# Mutational analysis of a nanobody designed against a cod CARD protein

The target was a CARD domain-containing protein from Gadus morhua.

Target sequence: LAEEVTVPRELRRIRSEFVKGVSEPAIKGLLDDLWQQKVFSSEEKDYVMAERTKADQARRLIDMVFGKGERASQAMIDSMKKRDQHLCSTLGLMSSPAGVGKLLPLIYF

Starting nanobody, numbered sequentially rather than by an antibody scheme: QVQLQESGGGLVQAGGSLRLSCAVSGSISSPYFNDWYRQAPGKQRELVASLYPNGGTYYADSVKGRFTITRDNAKNTVYLQMNSLKPEDTAVYYCHAEYPSPSDPDSTEDYWGQGTQVTVSS

Modelled complex:
């Protein structure tokens, strides 16, 4: 069934590949950007960085963003486009409109 | 096998309230995401509310402030409290859950209920 595209659903679609593919510098850049945009507090940044592995840091980062709503999800996607353009291209995140649009059928994910 | 069963739908006057329940059976693990979707005749299915792993929530703009998603872990049941109902809320409501995949815990497997009708009269 075709579904309406929402920003939180886009982030859910790419979670597995984000965890596997994000670089350590990109994680640090994402945290800085999200802190500047007041999506994360200083304490929340530290909480993410407390994980021992890059993959666990990535899991904690993206899962915390889910809990913060649509604006936070969009802020993360915007930051990813700046910090790791190759990963964003691989994940199909190159053009994400502000607000809600239609999605082609979910054949593949 | 995980199974989801909705209940609590029905006919209600505008301004009224309903509480939908989604009982989950057959699961030995906690779900990663819980969602409520709805689909009105002739429209695409839309995400209404989500409950995320860290307790965070998402609500569609059309229902913010009126609908609340919660989970009772002891009963393995997800709820959608719907207040201040409008005729535009008339739809079949579907419970949805995503569980971690056994083969890739960073991926999920989807499970859907069969739906419950909510009809809001003016």
């Amino acid at each position: 069934l075709a579904e309406e595209v929402t920003v939180p659903r886009e982030l859910r679609r790419i979670r597995s590949e984000f965890v596997k593919g994000v670089s350590e510098p990109a994680i640090k850049g994402l945290l800085d950007d999200l802190w500047q945009q007041k999506v994360f507090s200083s304490e929340e940044k530290d909480y993410v960085m407390a994980e021992r592995t890059k993959a666990d840091q990535a899991r904690r980062l993206i899962d915390m963003v889910f809990g913060k709503g649509e604006r936070a999800s969009q802020a993360m996607i915007d930051s990813m486009k700046k910090r790791d353009q190759h990963l964003c291209s691989t994940l199909g995140l190159m053009s994400s409109p502000a607000g809600v649009g239609k999605l082609l059928p979910l054949i593949y994910f | 096998q995980v199974q989801l069963q909705e209940s609590g739908g029905g006919l209600v006057q505008a301004g009224g309230s309903l509480r939908l329940s989604c009982a989950v059976s057959g699961s030995i693990s906690s779900p990663y995401f819980n969602d409520w979707y709805r689909q009105a005749p002739g429209k695409q299915r839309e995400l209404v509310a989500s409950l995320y792993p860290n307790g965070g929530t998402y609500y569609a703009d059309s229902v913010k402030g009126r609908f609340t998603i919660t989970r009772d872990n002891a009963k393995n049941t997800v709820y959608l409290q719907m207040n201040s109902l409008k005729p535009e809320d008339t739809a079949v409501y579907y419970c949805h859950a995503e569980y971690p995949s056994p083969s890739d815990p960073d991926s999920t497997e989807d499970y859907w209920g069969q739906g419950t009708q909510v009809t809001v009269s003016s």

No experiment underlies the structures or binding outcomes described here; all were computed predictions.

## CDR1 and CDR2 around the target's Phe66

With serine in place of Gly56 in the binder's CDR2, the complex was predicted to form less readily, and the starting design remained the parent sequence. Glycine had only grazed the target's Gly67, and the mutant could not be placed reliably. A small polar group may have been a poor match for this surface.

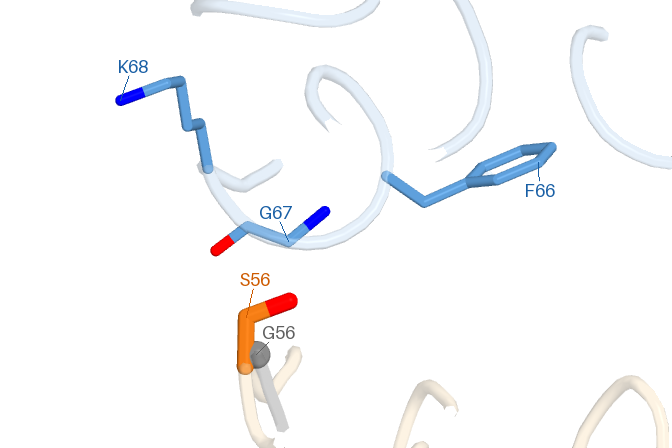
Serine in place of Gly56, overlaid on the parent pose near target Phe66, Gly67 and Lys68, with the old residue gray, the new orange and the target blue. Here and below, any dashes link polar atoms that lie close in one sampled model; the text goes by what most predictions agree on, which may be fewer bonds.

Tryptophan in place of Tyr58, also in CDR2, seemed to leave predicted affinity about where it was. Tyrosine had rested against the target's Pro8, whereas the larger indole lay against its Thr6 and Glu70. One packing arrangement apparently compensated for the other, and the mutation was not retained.

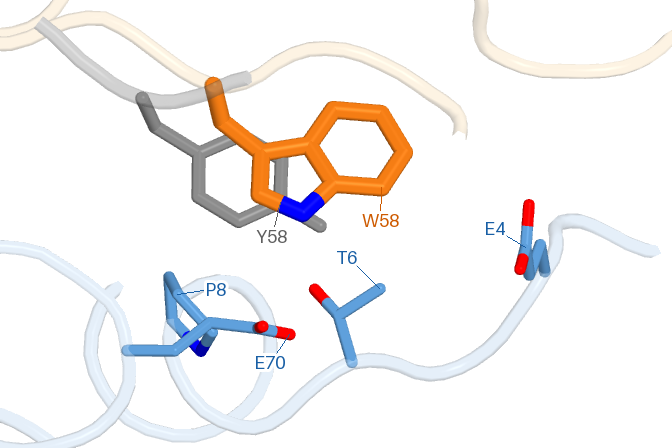
Tryptophan in place of Tyr58, with target Glu4, Thr6, Pro8 and Glu70.

Leucine in place of Phe33 in CDR1 rendered the modelled binder far less potent than the parent sequence. The phenyl ring had packed against the target's Arg12 and Phe66, and without it no dependable pose emerged. A flat ring can lie against both guanidinium and aromatic groups, which branched leucine probably could not reproduce.

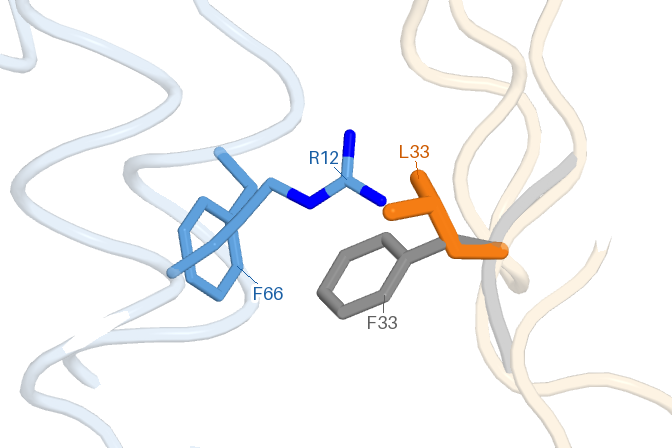
Leucine in place of Phe33, overlaid on the parent pose beside target Arg12 and Phe66.

With leucine in place of Asn54 in CDR2, the complex was computed to form about as readily as before. A hydrogen bond to the backbone of the target's Asp63 gave way to packing against that residue and its neighbour Met64, while the binder's Tyr52 gained contact with the target's Pro8. Polar and nonpolar contributions appeared to balance, and asparagine was kept.

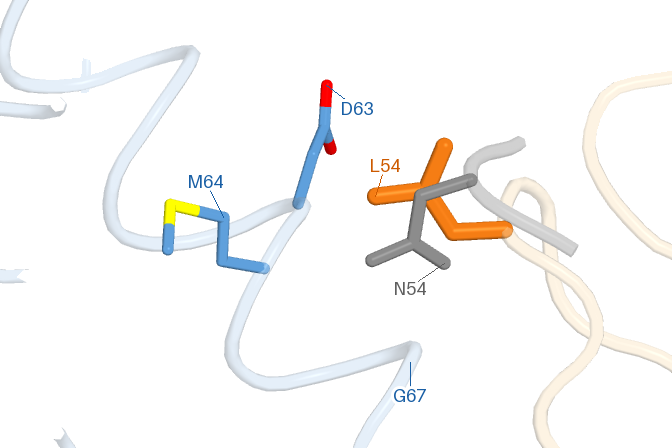
Leucine in place of Asn54, with target Asp63, Met64 and Gly67.

Tyrosine in place of the binder's Phe33 appeared to leave predicted affinity far lower. Although the ring was preserved, the packing against the target's Arg12 and Phe66 gave way to an uncertain placement. Aromatic character alone was thus insufficient, perhaps because the site could not accommodate an added hydroxyl.

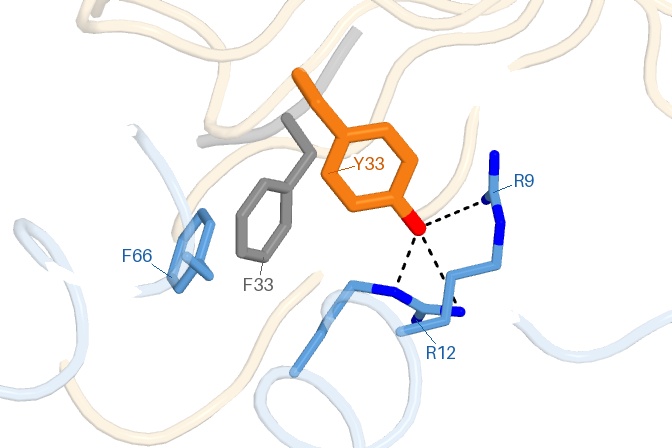
Tyrosine in place of Phe33, with target Arg9, Arg12 and Phe66.

Arginine in place of Gly56 was expected to make the binder less potent than the parent sequence. No well-defined complex replaced the one in which glycine brushed the target's Gly67. As with serine, the cost may have come from bringing a polar group to the interface without a suitable partner.

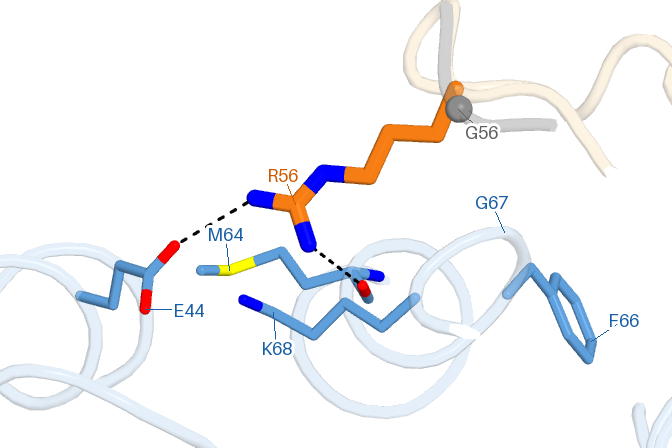
Arginine in place of Gly56, with target Glu44, Met64, Phe66, Gly67 and Lys68.

With arginine in place of the binder's Phe33, the modelled complex formed far less readily, and its geometry was unresolved. The mutation put a positive charge where a neutral ring had met the target's Arg12 and Phe66, so repulsion plausibly compounded the loss of a close fit.

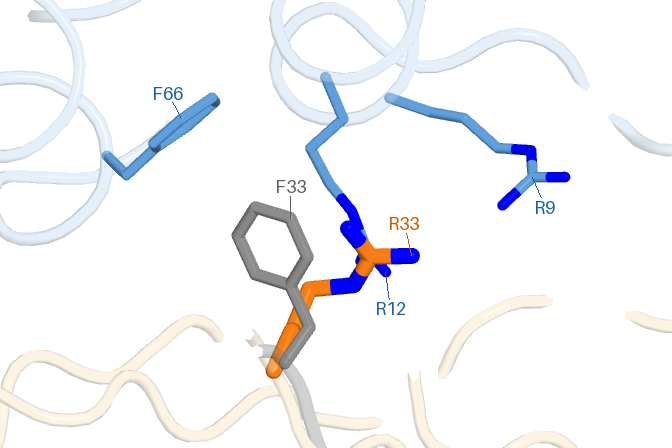
Arginine in place of Phe33, overlaid on the parent pose near target Arg9, Arg12 and Phe66.

## CDR1 and CDR3 against the target's arginines

Glycine in place of Asp106 in the binder's CDR3 seemed to lower predicted affinity. The aspartate had formed salt bridges with the target's Arg15 and Arg59 and packed against its Ser16; the mutant had no trustworthy pose. Glycine removed the complementary charge and may also have loosened the loop.

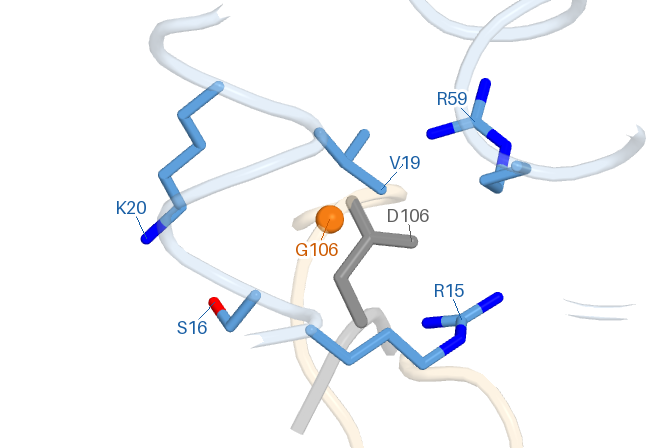
Glycine in place of Asp106, with target Arg15, Ser16, Val19, Lys20 and Arg59.

Phenylalanine in place of Tyr32 in CDR1 left the binder about equally potent in the predictions. Packing against the target's Arg15 dwindled to a marginal contact, while the binder's Tyr52 picked up the target's Gly67. The hydroxyl at position 32 therefore seemed dispensable, but the parent sequence was left unchanged.

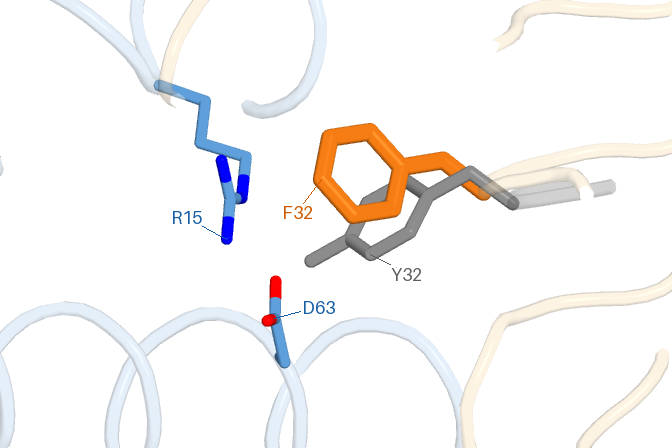
Phenylalanine in place of Tyr32, with target Arg15 and Asp63.

With glycine in place of Asp35 in CDR1, the complex was predicted to form far less readily. The carboxylate had made a salt bridge with the target's Arg12, and in its absence the binder found no settled orientation. This suggested that the charge pair was an anchor, for which the binder's Glu98, also paired with that arginine, could not substitute alone.

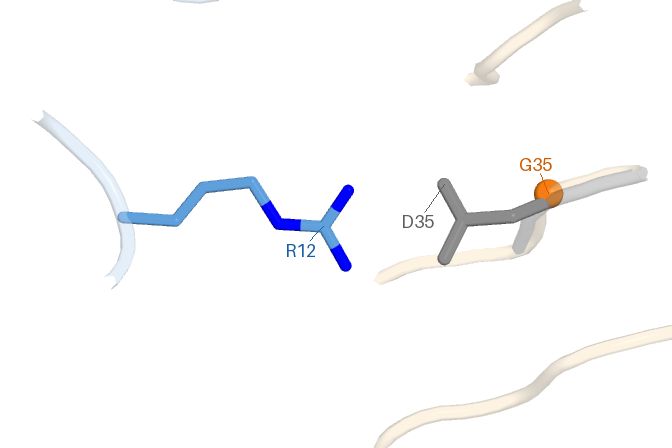
Glycine in place of Asp35, overlaid on the parent pose beside target Arg12.

Methionine in place of the binder's Phe33 appeared to leave computed affinity far lower. Although hydrophobic and adaptable, it supported no reliable pose against the target's Arg12 and Phe66. Together with leucine, tyrosine and arginine, it pointed to a site that needed a side chain both flat and nonpolar.

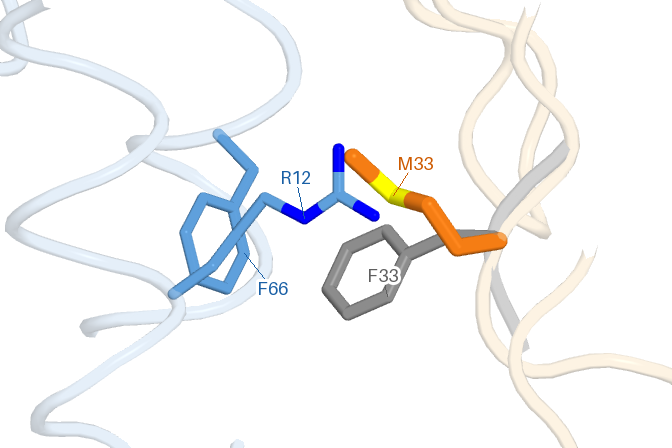
Methionine in place of Phe33, overlaid on the parent pose beside target Arg12 and Phe66.

Lysine in place of Asp106 was predicted to render the binder less potent than the parent sequence. The charge that had paired with the target's Arg15 and Arg59 was reversed, and the binding mode became uncertain. Since glycine had also been unfavourable, loss of the carboxylate was the simplest shared explanation.

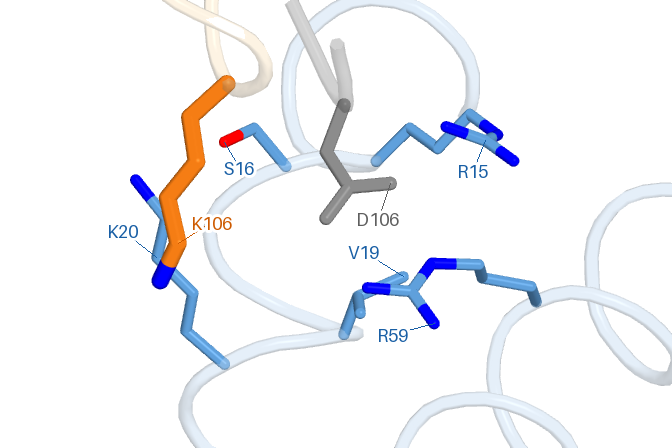
Lysine in place of Asp106, overlaid on the parent pose near target Arg15, Ser16, Lys20 and Arg59.

## CDR2 along the target's Asp63 to Gly69

With leucine in place of Tyr52 in CDR2, the modelled complex formed more readily, and this mutant became the parent sequence. Leucine packed against the target's Phe66 as tyrosine had, but the pose shifted. The binder's Leu47 and Ser50 now also reached that ring, and its Phe33 gained contact with the target's Arg15. In exchange, the binder's Asp106 lost its salt bridge to target Arg15 and its packing against target Ser16, and the binder's Ser107 lost its hydrogen bond to that serine. The smaller side chain may have let the nanobody close more snugly around the target's Phe66, outweighing the losses in CDR3.

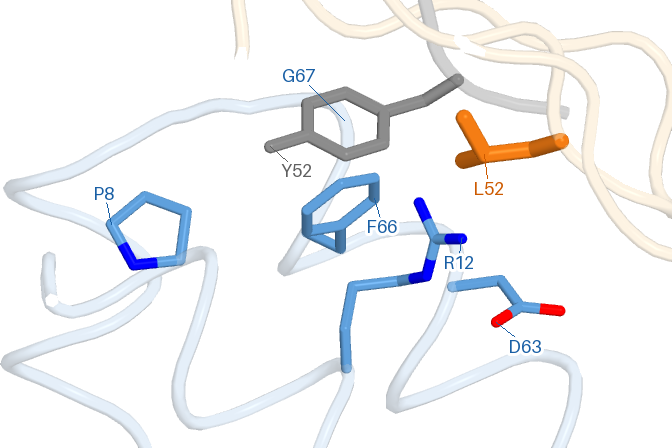
Leucine in place of Tyr52, with target Pro8, Arg12, Asp63, Phe66 and Gly67.

Phenylalanine in place of the new Leu52 seemed to leave predicted affinity far lower. The ring touched the target's Gly67 as well as Phe66, and the pose moved again. The binder's Glu98 gained a salt bridge to target Arg9, and its Asp106 recovered target Arg15 and Ser16. However, the binder's Phe33, Leu47 and Ser50 lost their respective interactions with target Arg15, Phe66 and Arg12. An aromatic ring here apparently disturbed a fit that mattered more than the added salt bridges.

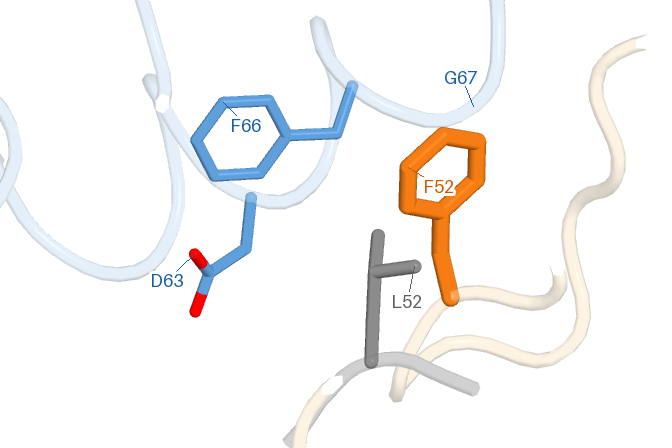
Phenylalanine in place of Leu52, with target Asp63, Phe66 and Gly67.

Isoleucine in place of Gly56 made the binder more potent in the predictions and was carried forward with Leu52. Glycine had made no persistent contact in this parent, whereas isoleucine packed against the target's Asp63 and Met64. The gain came despite the loss of salt bridges from binder Asp104 to target Lys20 and from binder Asp106 to target Arg59. A nonpolar side chain probably suited this helical surface better than serine or arginine had, although those were tested alongside Tyr52 and were not strictly comparable.

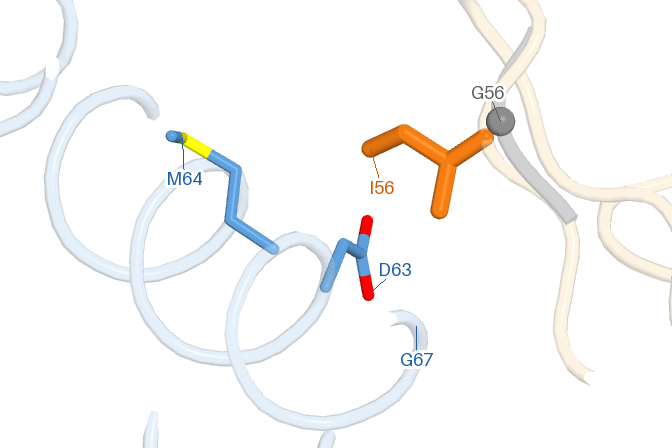
Isoleucine in place of Gly56, with target Asp63, Met64 and Gly67.

With leucine in place of the binder's Tyr58, the complex was computed to form far less readily. In this parent the tyrosine spanned the target's Pro8, Phe66 and Gly69, and the mutant could not be positioned with confidence. Given the earlier tolerance of tryptophan, a broad aromatic surface seemed to be the important feature.

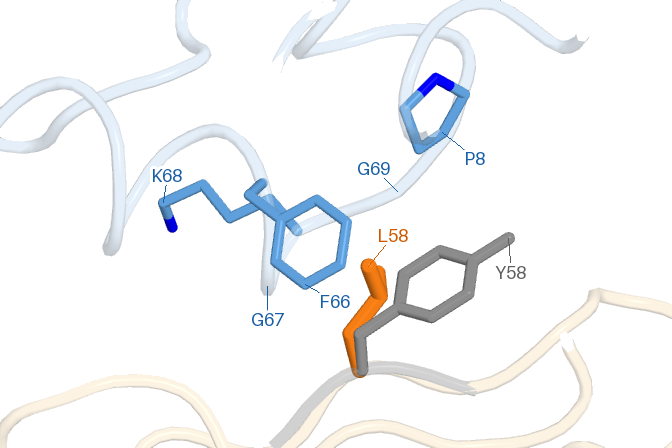
Leucine in place of Tyr58, overlaid on the parent pose near target Pro8, Phe66 and Gly69.

Glutamate in place of Ser50 in CDR2 appeared to leave predicted affinity far lower. Serine had hydrogen-bonded to the target's Arg12 while lying against its Phe66, and glutamate yielded no convincing pose. Although an acid can pair with arginine, this one was probably too long, or too costly to bury beside an aromatic ring.

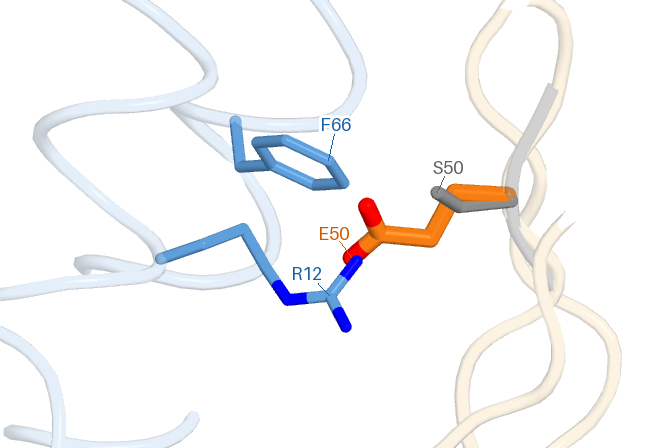
Glutamate in place of Ser50, overlaid on the parent pose beside target Arg12 and Phe66.

Valine in place of Leu52 rendered the modelled binder far less potent than the parent sequence. Leucine had reached the target's Asp63 and Phe66, but valine kept only the latter. In the shifted pose, the binder's Phe33 traded target Arg15 for Phe66, while its Pro53 and Trp112 met target Asp63 and Glu3, respectively. In the framework, Gln44 lost contact with target Glu3, and Arg45 lost a backbone hydrogen bond to target Ala2. Valine was seemingly too short for a position where aromatic rings had been too bulky.

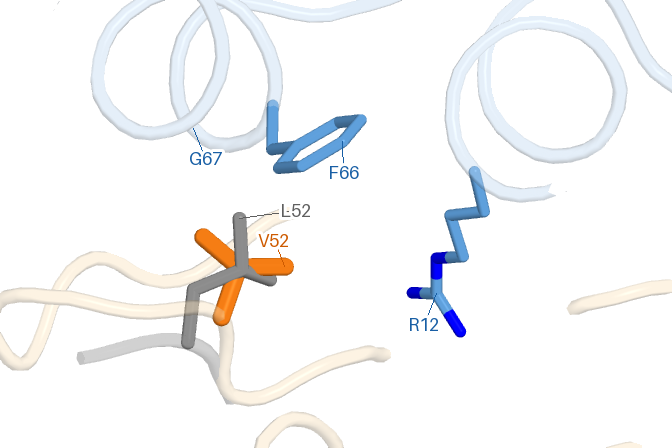
Valine in place of Leu52, with the parent overlaid on the mutant pose near target Arg12, Phe66 and Gly67.

## CDR1 beside the target's Arg15

With methionine in place of the binder's Tyr32, the complex was predicted to form more readily, and the mutation was retained. Tyrosine had no steady target contact in this parent, and methionine only skimmed the target's Arg15. The main changes lay in CDR3, where Asp104 regained its salt bridge with target Lys20, and Asp106 left that lysine to pair with target Arg15 and pack against target Ser16. The flexible side chain may have given CDR3 room to settle, since its own contact did not explain the gain.

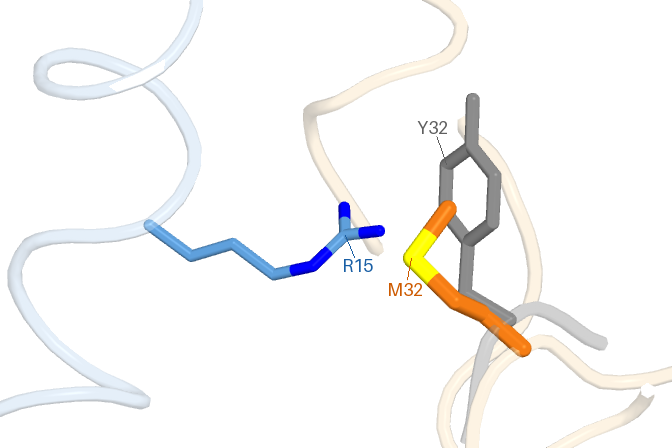
Methionine in place of Tyr32, with target Arg15.

## The interface as a whole

The best design combined methionine in place of Tyr32, leucine in place of Tyr52 and isoleucine in place of Gly56. It was predicted to bind far better than the starting nanobody, with a confidently modelled interface.

Final sequence: QVQLQESGGGLVQAGGSLRLSCAVSGSISSPMFNDWYRQAPGKQRELVASLLPNGITYYADSVKGRFTITRDNAKNTVYLQMNSLKPEDTAVYYCHAEYPSPSDPDSTEDYWGQGTQVTVSS

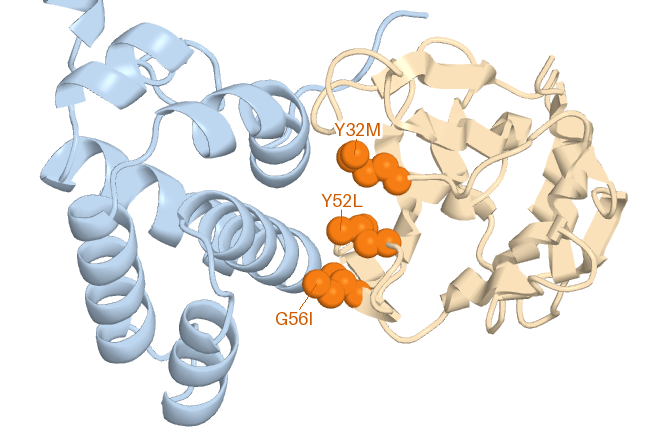
The final complex, with the target pale blue, the binder pale orange and its Met32, Leu52 and Ile56 side chains as orange spheres.

The predictions favoured a closely fitted, largely nonpolar surface around the target's Phe66, supplied by the binder's Leu47, Ser50, Leu52 and Tyr58 and extended by Ile56 towards target Asp63 and Met64. Binder position 52 was best served by leucine, position 58 by an aromatic ring, and position 33, against target Arg12 and Arg15, by phenylalanine alone among the residues tried. Position 54 tolerated leucine, and position 32 did best with methionine.

Around this core, the predictions favoured acidic partners for the target's basic residues: Asp35, accompanied by Glu98, for target Arg12; Asp106 for target Arg15 and Arg59; and Asp104 for target Lys20. The binder's Glu98, Asp104 and Leu47, like its framework contacts with the target's N-terminus, were never mutated, so their importance rested on the models alone. The binder changes to avoid were replacing Phe33, removing the acid at position 35 or 106, and introducing glutamate at 50, an aromatic ring or valine at 52, serine or arginine at 56, or leucine at 58.